Tuning an antibody Fv against ParE

The target is the bacterial plasmid stabilization protein ParE: MAYSIEYTDSAIEDIAYFTKYERGLIVTAIETQLTHEPLREVRNRKPMEPNALARWEVRVGKYRIFYDVEVSDRVVLVKAVGWKEHHRLYIRGKEYIL

The starting Fv, made of a VH and a VL domain, is: VH: EVQLVESGGGLVQPGGSLRLSCAASGFTFSGQIMSWVRQAPGKGLEWVSVIYSEGSTKYADSVKGRFTISRHNSKNTLYLQMNSLRAEDTAVYYCARLNSLKVVWGQGTTVTVSS VL: DIVMTQSPSFLSASVGDRVTITCRASQGIRILLAWYQQKPGKAPKLLIYAADLLDSGVPSRFSGSGSGTEFTLTISSLQPEDFATYYCQQAYRSPPSTFGQGTKLEIK

Computed backbone of the complex, before any changes:
Amino acid sequence: MAYSIEYTDSAIEDIAYFTKYERGLIVTAIETQLTHEPLREVRNRKPMEPNALARWEVRVGKYRIFYDVEVSDRVVLVKAVGWKEHHRLYIRGKEYIL
Amino acid sequence: EVQLVESGGGLVQPGGSLRLSCAASGFTFSGQIMSWVRQAPGKGLEWVSVIYSEGSTKYADSVKGRFTISRHNSKNTLYLQMNSLRAEDTAVYYCARLNSLKVVWGQGTTVTVSS
Amino acid sequence: DIVMTQSPSFLSASVGDRVTITCRASQGIRILLAWYQQKPGKAPKLLIYAADLLDSGVPSRFSGSGSGTEFTLTISSLQPEDFATYYCQQAYRSPPSTFGQGTKLEIK
């Protein structure tokens, strides 16, 4: 059974920071990669060490999508969206320290 | 595939009652915000009611005190109990899931209030 | 409640025309705006979500733009099948999820 994709208010604001082209890429990647098997570890989708953003990360080029999975309800909750530049994570233009 | 299928519409006299149902499939129902929207013949779309995942509800002023939204999470079913029906309640009633980026709709069920 | 105001309410245009419909929200809704097309006797059909993303199968002559309080739907070259009523809807987390009053697009 497919997972439902939900977004926190904060994640929606993160997505709104991007250009139309970037938002299209990001939303498409979330839907194609997280609807099925969001807990399957692969090269670009890995569990994270404990932190304040999320338990899982999926990587799409420079973009980073942070999500939790509620298995019993089959919900993927996208909690933050940012990008990496020179090994630093940015969310809405500000560096975020994990 | 997400599906919402409404039922329970029909012809009813003013002052009567009717209960609409919405069967949901393809997603986890219990965590979702669910809503009813209606469209009278030749008119625009009008929000009717919402039920939040925690059970709280809101209603349009035109239906407050007459309509009751409810859900049965284990049956994946949303309900609208419509009492004291009036001619102006005649409409197609749609069930909707309020996802933060997309709203998912059913096909609608027709309610006609006429004497 | 967030009031959605469309303009114009009525638009007459010819096949091949570029058409623009606007939608204004009474308060900021970020990018949480959808556009629907509805033909007589049919359920509304989603065209655009998240202000500017086309739903699957929607022709590329449709486009959306805007954020915050001002949004537009554009049809770049009007086709005969595009004569319909168009609605905007705010899908922001602030129910009621309200609609614009609609814009009826008719052939000139």

Residues are numbered sequentially along each chain, not by an antibody convention. All structures and binding changes here are computational predictions, and none is confirmed by measurement.

The site spans ParE's first strand, the adjoining helical surface and the region around Asp73. At the start, VH hydrogen-bonds to ParE Ile5, Glu6 and Asp73 and rests against Tyr7 and Val27. VL covers ParE Ile12, Ala16 and Val27 and forms salt bridges with Asp9, Glu13 and Arg23. Each variant is built on the baseline, the best design so far, and compared with it.

Changing VH glycine 26 to tyrosine (CDR-H1) and VH valine 103 to threonine (CDR-H3) yields a binder predicted to grip ParE more firmly than the starting Fv. Neither old residue has a steady target contact. Tyr26 now brushes ParE Ala2, while Thr103 stays out of contact. Reaching the target's N-terminus may help, though so light a touch explains little. This variant becomes the baseline.

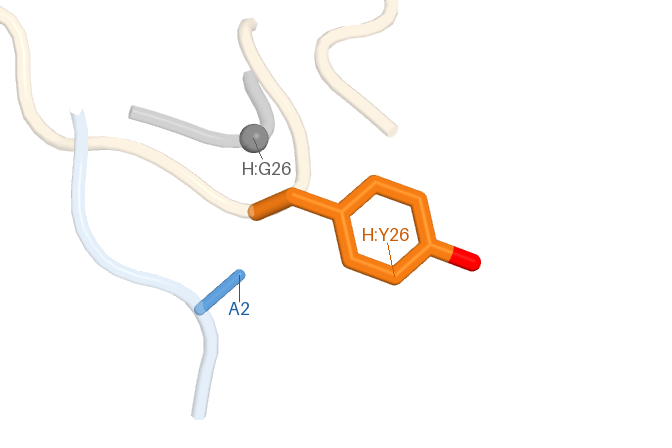
VH glycine 26 to tyrosine beside ParE Ala2, with old side chains gray, new ones orange and target residues blue in the close-ups. The close-ups each come from a single predicted structure, whose polar contacts are dashed; the description keeps to bonds found in a majority of the models.

With VH phenylalanine 27 to tryptophan (CDR-H1) and VL arginine 93 to lysine (CDR-L3), predicted binding resembles that of the baseline, which stays. Phe27 skims ParE Ala2 and Ser4, and the larger Trp27 settles against Ser4. Arg93, which in this baseline pairs with ParE Glu6, gives way to a lysine with no lasting contact. The effects may cancel, or both may be small.

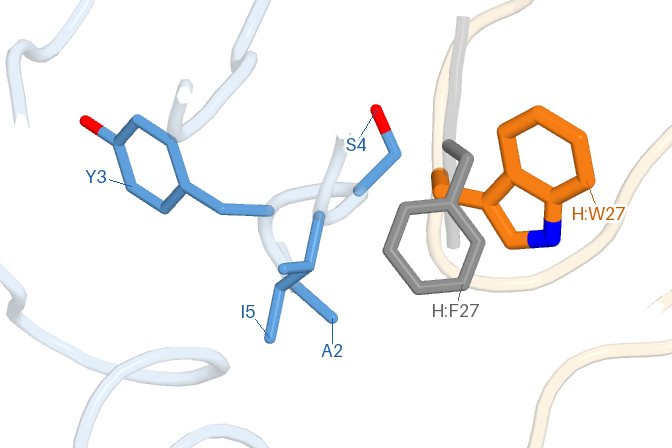
VH phenylalanine 27 to tryptophan, with ParE Ala2, Tyr3, Ser4 and Ile5.

The variant carrying VH serine 30 to aspartate and VH glycine 31 to valine, both in CDR-H1, is a weaker predicted binder and is dropped. Ser30 hydrogen-bonds to ParE Asp73, whereas Asp30 loses contact, plausibly because the carboxylates repel. Gly31 grazes ParE Asp73 and Val75, but Val31 grazes Glu6 instead. The pose shifts, and VL Arg30 stops packing against ParE Glu13.

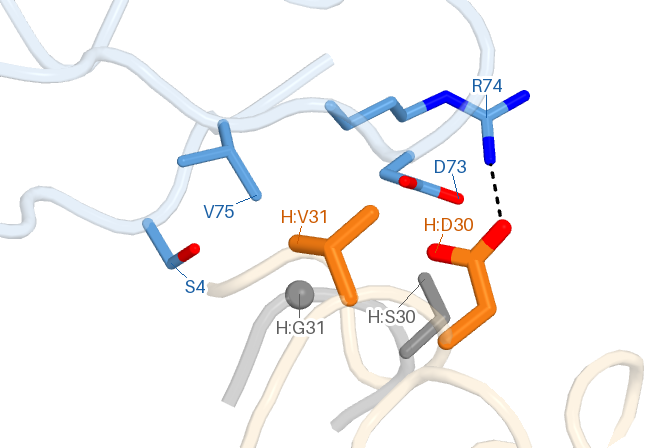
VH serine 30 to aspartate and glycine 31 to valine near ParE Ser4, Asp73, Arg74 and Val75, with the old binder laid onto the new pose.

Take VH asparagine 99 to tyrosine (CDR-H3) with VL isoleucine 31 to glutamine (CDR-L1): this variant is predicted to bind much worse and is discarded. Asn99 lightly touches ParE Glu6, and Ile31 rests on Ala16. The variant has no reliable docked structure, so its contacts are unknown. Tyrosine may crowd the strand, or polar glutamine may suit the alanine surface poorly.

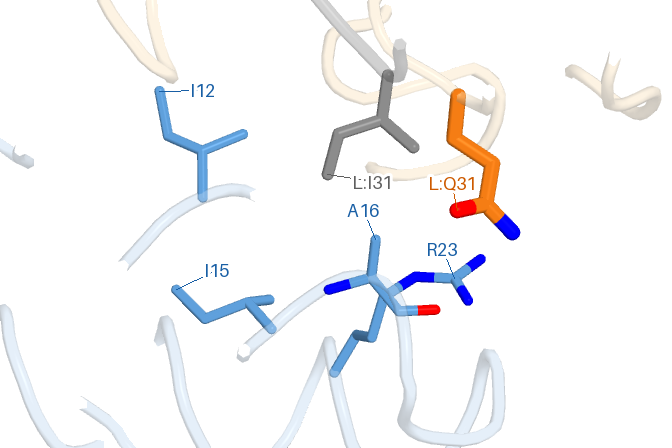
VL isoleucine 31 to glutamine, with ParE Ile12, Ile15, Ala16 and Arg23.

After VH serine 30 to aspartate and VH serine 100 to aspartate (CDR-H3), predicted affinity is far lower, and the baseline stands. The serines lie by ParE Asp73 and Glu6, respectively, so each substitution brings acid toward acid. Repulsion is a reasonable guess, although no dependable pose emerges to show it.

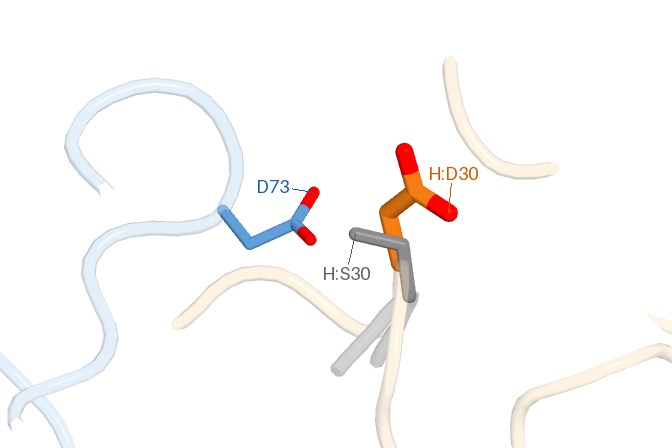
VH serine 30 to aspartate, with ParE Asp73.

Substituting VL tyrosine 49 to aspartate (framework) and VL leucine 53 to phenylalanine (CDR-L2) gives an Fv expected to hold ParE far less firmly, so it is set aside. Both original residues press on ParE Val27, and the variant cannot be placed with confidence. Aspartate offers valine little nonpolar surface, and a rigid ring may not fit where leucine does.

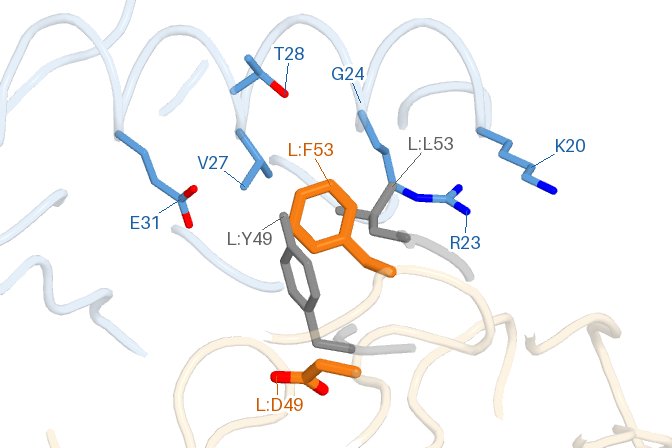
VL tyrosine 49 to aspartate and leucine 53 to phenylalanine, with ParE Lys20, Arg23, Gly24, Val27, Thr28 and Glu31.

With VH arginine 97 to aspartate (CDR-H3) and VL arginine 93 to aspartate, modelled binding trails the baseline by a wide margin, and neither is kept. Arg97 skims ParE Ser4 and Glu6, and Arg93 forms a salt bridge with Glu6. The new pose is uncertain, but reversing both charges probably turns attraction to that glutamate into repulsion.

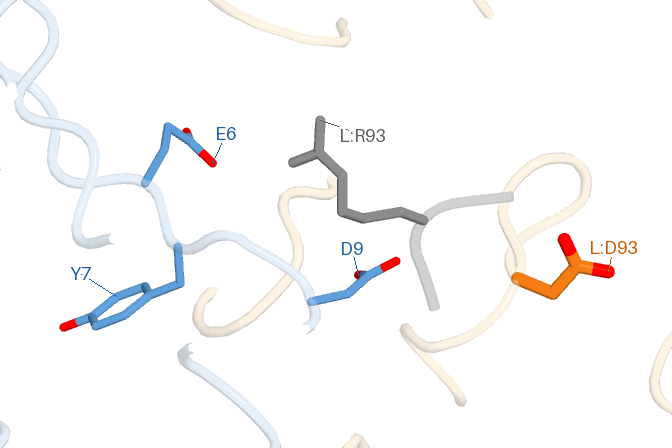
VL arginine 93 to aspartate near ParE Glu6, Tyr7 and Asp9, with the variant laid onto the earlier design's pose.

The variant combining VL leucine 32 to tryptophan (CDR-L1) and VL leucine 53 to glutamate is a much weaker predicted binder and is rejected. The leucines cover ParE Ile12 and Val27, respectively, and their replacements yield no trustworthy complex. Tryptophan may be too bulky for the first spot, and glutamate too polar for the second.

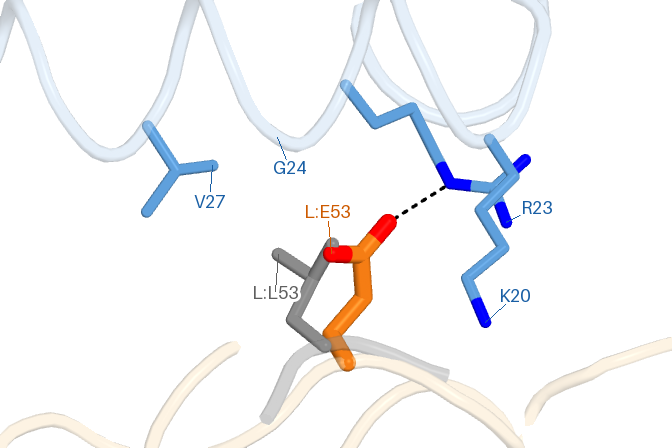
VL leucine 53 to glutamate, with ParE Lys20, Arg23, Gly24 and Val27.

Consider VH serine 100 to aspartate with VL arginine 93 to valine: this variant is computed to bind worse, leaving the baseline unchanged. Where Ser100 grazes ParE Glu6, Asp100 lies against Ile12, and VH Asn99 gains a hydrogen bond to the Ile5 backbone. Val93 loses the salt bridge to Glu6 and touches nothing steadily. Because Lys93 also loses that bridge without a net cost, the negative charge brought to this acidic, partly nonpolar patch may matter more.

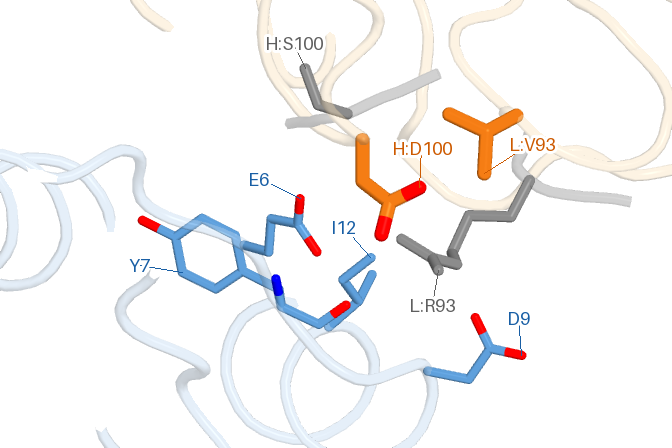
VH serine 100 to aspartate and VL arginine 93 to valine, with ParE Glu6, Tyr7, Asp9 and Ile12.

After VH phenylalanine 27 to glutamine and VL aspartate 52 to glycine (CDR-L2), predicted affinity is about the same, so the baseline remains. Position 27 trades light contact with ParE Ala2 and Ser4 for light contact with Ser72. Gly52 gives up the salt bridge to ParE Arg23 and most of the packing on Lys20. New hydrogen bonds may compensate: VL Tyr49 to ParE Glu31, the VL Gly64 backbone to Lys20, and VL Arg93 to the Tyr7 backbone.

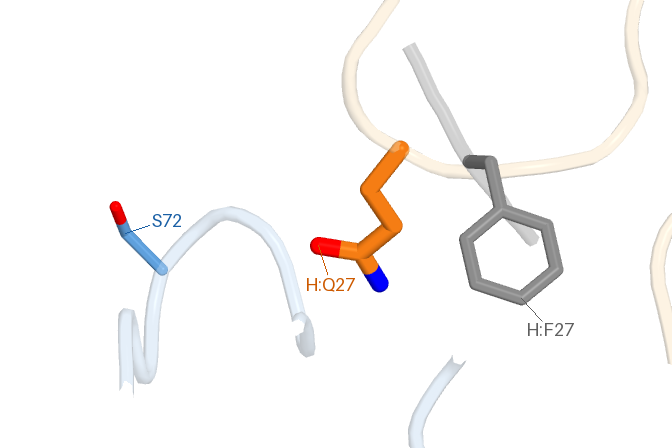
VH phenylalanine 27 to glutamine near ParE Ser72, with the old binder laid onto the new pose.

Changing VH leucine 98 to glutamate and VH asparagine 99 to threonine, both in CDR-H3, produces a binder predicted to grip more firmly, and it becomes the baseline. Glu98 grazes ParE Glu6, where leucine has no steady contact, and Thr99 touches it as lightly as asparagine does. The clearer change is next door, where VH Ser100 now packs against Glu6 and hydrogen-bonds to it through both backbone and side chain. The pair may reposition the loop, which shows that an added acid near Glu6 is not always costly.

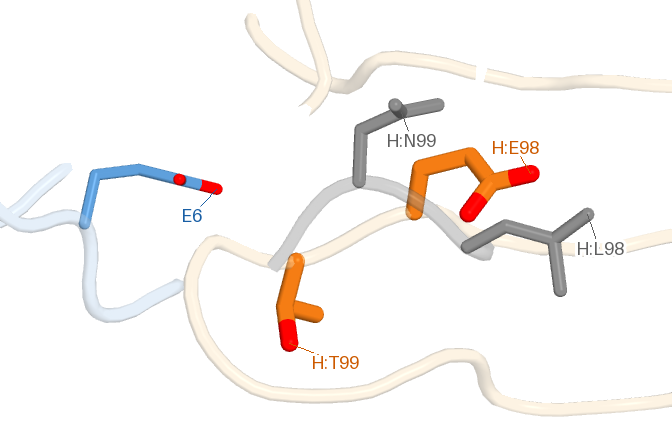
VH leucine 98 to glutamate and asparagine 99 to threonine near ParE Glu6, with the old binder laid onto the new pose.

With VH tyrosine 26, phenylalanine 27 and serine 30 each changed to tryptophan, plus VL isoleucine 31 to histidine, predicted binding falls far behind the baseline, which is retained. The original VH residues lightly touch ParE Met1, Ala2, Ser72 and Asp73, while Ile31 sits on Ala16. No convincing pose results. The added bulk may overcrowd CDR-H1, or histidine may disturb the helix contact.

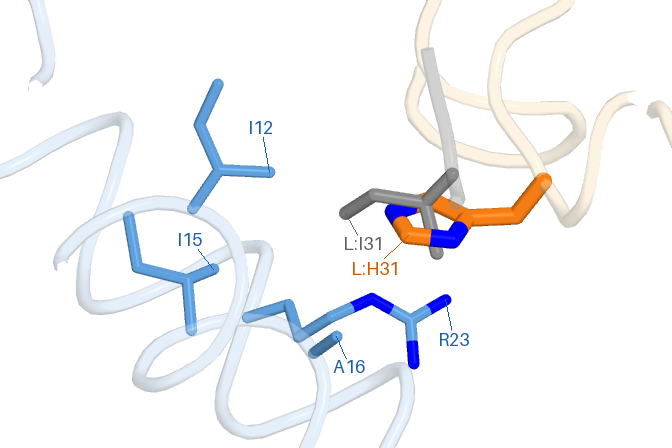
VL isoleucine 31 to histidine, with ParE Ile12, Ile15, Ala16 and Arg23.

As a variant of the baseline, VH serine 100 to threonine is a stronger predicted binder and is carried forward. Threonine keeps serine's hydrogen bonds to ParE Glu6 and the Tyr7 backbone, while its packing moves from Glu6 and Tyr7 to Tyr7 and Ile12. This substitution is made alone, so the gain belongs to it. The likely reason is that the extra methyl group meets nonpolar surface while the hydroxyl keeps its partners.

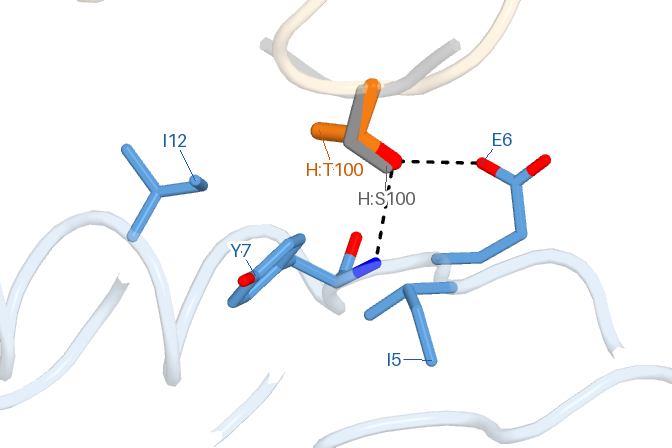
VH serine 100 to threonine, with ParE Ile5, Glu6, Tyr7 and Ile12.

Now take VH phenylalanine 27 to alanine and glutamine 32 to asparagine (CDR-H1), with VL alanine 91 and tyrosine 92 each to lysine (CDR-L3): this variant is predicted to bind better and becomes the baseline. Ala27 still brushes ParE Met1 but leaves Ala2. Asn32 keeps the hydrogen bond to ParE Ser4 but loses the one to the Asp73 backbone, and VL Leu53 no longer rests on Arg23. Positions 91 and 92 make no steady contact before or after. These contacts do not explain the gain, though the lysines might attract ParE's acidic residues from a distance.

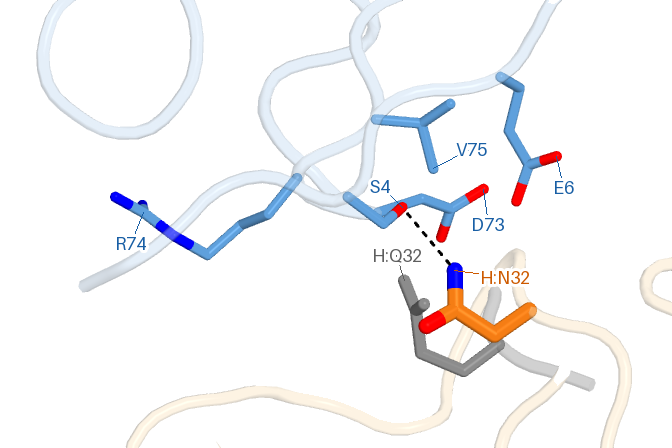
VH glutamine 32 to asparagine, with ParE Ser4, Glu6, Asp73, Arg74 and Val75.

After VH threonine 28 to aspartate (CDR-H1) and VL isoleucine 31 to proline, expected affinity is much lower, and both are abandoned. Thr28 skims ParE Asp73 and Arg74, and Asp28 skims Ser72 and Arg74. Ile31 lightly touches ParE Ile12, Ile15, Ala16 and Arg23, whereas Pro31 packs only on Ile12. Neighboring VL Arg30 loses its salt bridge with ParE Glu13 and ends up near the like-charged Arg23, suggesting that proline reshapes CDR-L1.

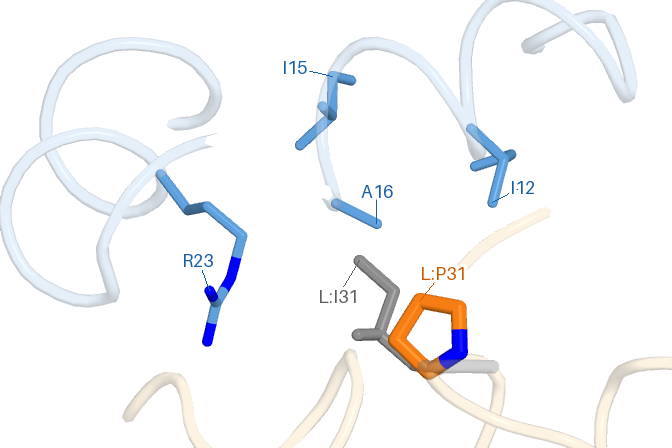
VL isoleucine 31 to proline, with ParE Ile12, Ile15, Ala16 and Arg23.

Changing VH phenylalanine 29 to isoleucine (CDR-H1) and VL aspartate 55 to glutamate (CDR-L2) yields a binder predicted to hold ParE more firmly, and both are kept. Neither position contacts the target steadily, before or after. However, VH Thr28 now packs against ParE Arg74, and VL Leu53 returns to Arg23, so the effect is probably indirect, through loop shape.

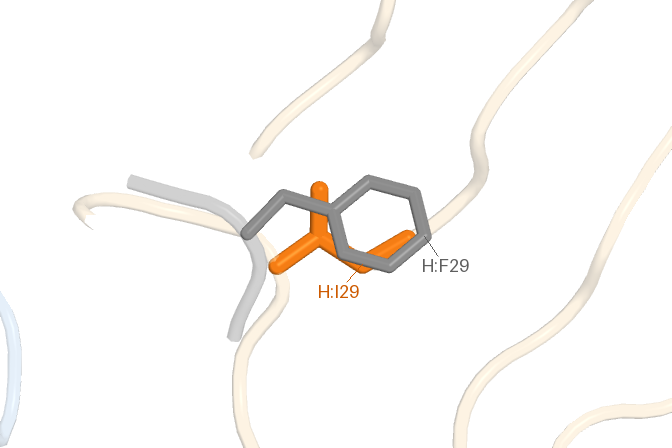
VH phenylalanine 29 to isoleucine, with no ParE residue close enough to be drawn.

That variant is the best overall. It has a confidently modelled interface and is predicted to bind far better than the starting Fv. It carries VH Tyr26, Ala27, Ile29, Asn32, Glu98, Thr99, Thr100 and Thr103, with VL Glu55, Lys91 and Lys92.

Its sequence is: VH: EVQLVESGGGLVQPGGSLRLSCAASYATISGNIMSWVRQAPGKGLEWVSVIYSEGSTKYADSVKGRFTISRHNSKNTLYLQMNSLRAEDTAVYYCARETTLKTVWGQGTTVTVSS VL: DIVMTQSPSFLSASVGDRVTITCRASQGIRILLAWYQQKPGKAPKLLIYAADLLESGVPSRFSGSGSGTEFTLTISSLQPEDFATYYCQQKKRSPPSTFGQGTKLEIK

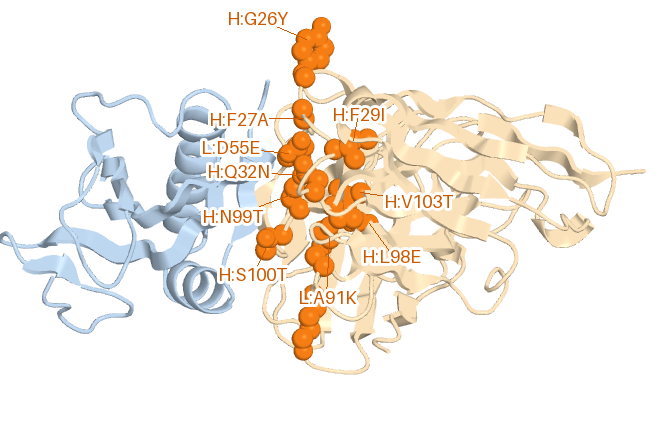
The final complex, with ParE pale blue, the Fv pale orange and side chains that differ from the start as orange spheres.

Against ParE, the predictions favor compact polar side chains along the first strand and around Asp73. VH Thr100 has the clearest support, hydrogen-bonding to ParE Glu6 and the Tyr7 backbone while packing on Tyr7 and Ile12. VH Asn32 bonds to ParE Ser4, VH Ser30 to Asp73, and the VH Tyr26 backbone to Ala2. VH position 27 accepts varied side chains.

On the helical surface, they favor keeping the nonpolar cover: VL Leu32 on ParE Ile12, VL Ile31 near Ala16, and VH Leu101, VL Tyr49 and VL Leu53 around Val27. Complementary charges surround it, with VL Arg30 facing ParE Glu13, VH Lys102 facing Glu31, VL Asp52 facing Arg23 and VL Arg93 facing Glu6, although the last two pairings appear replaceable.

The predictions disfavor aspartate at VH 28, 30, 97 or 100 and at VL 49 or 93, heavy crowding of CDR-H1, and the replacements tried at VL 31, 32 and 53. Each of these warnings comes from combined substitutions, so it points to a likely risk without isolating the cause.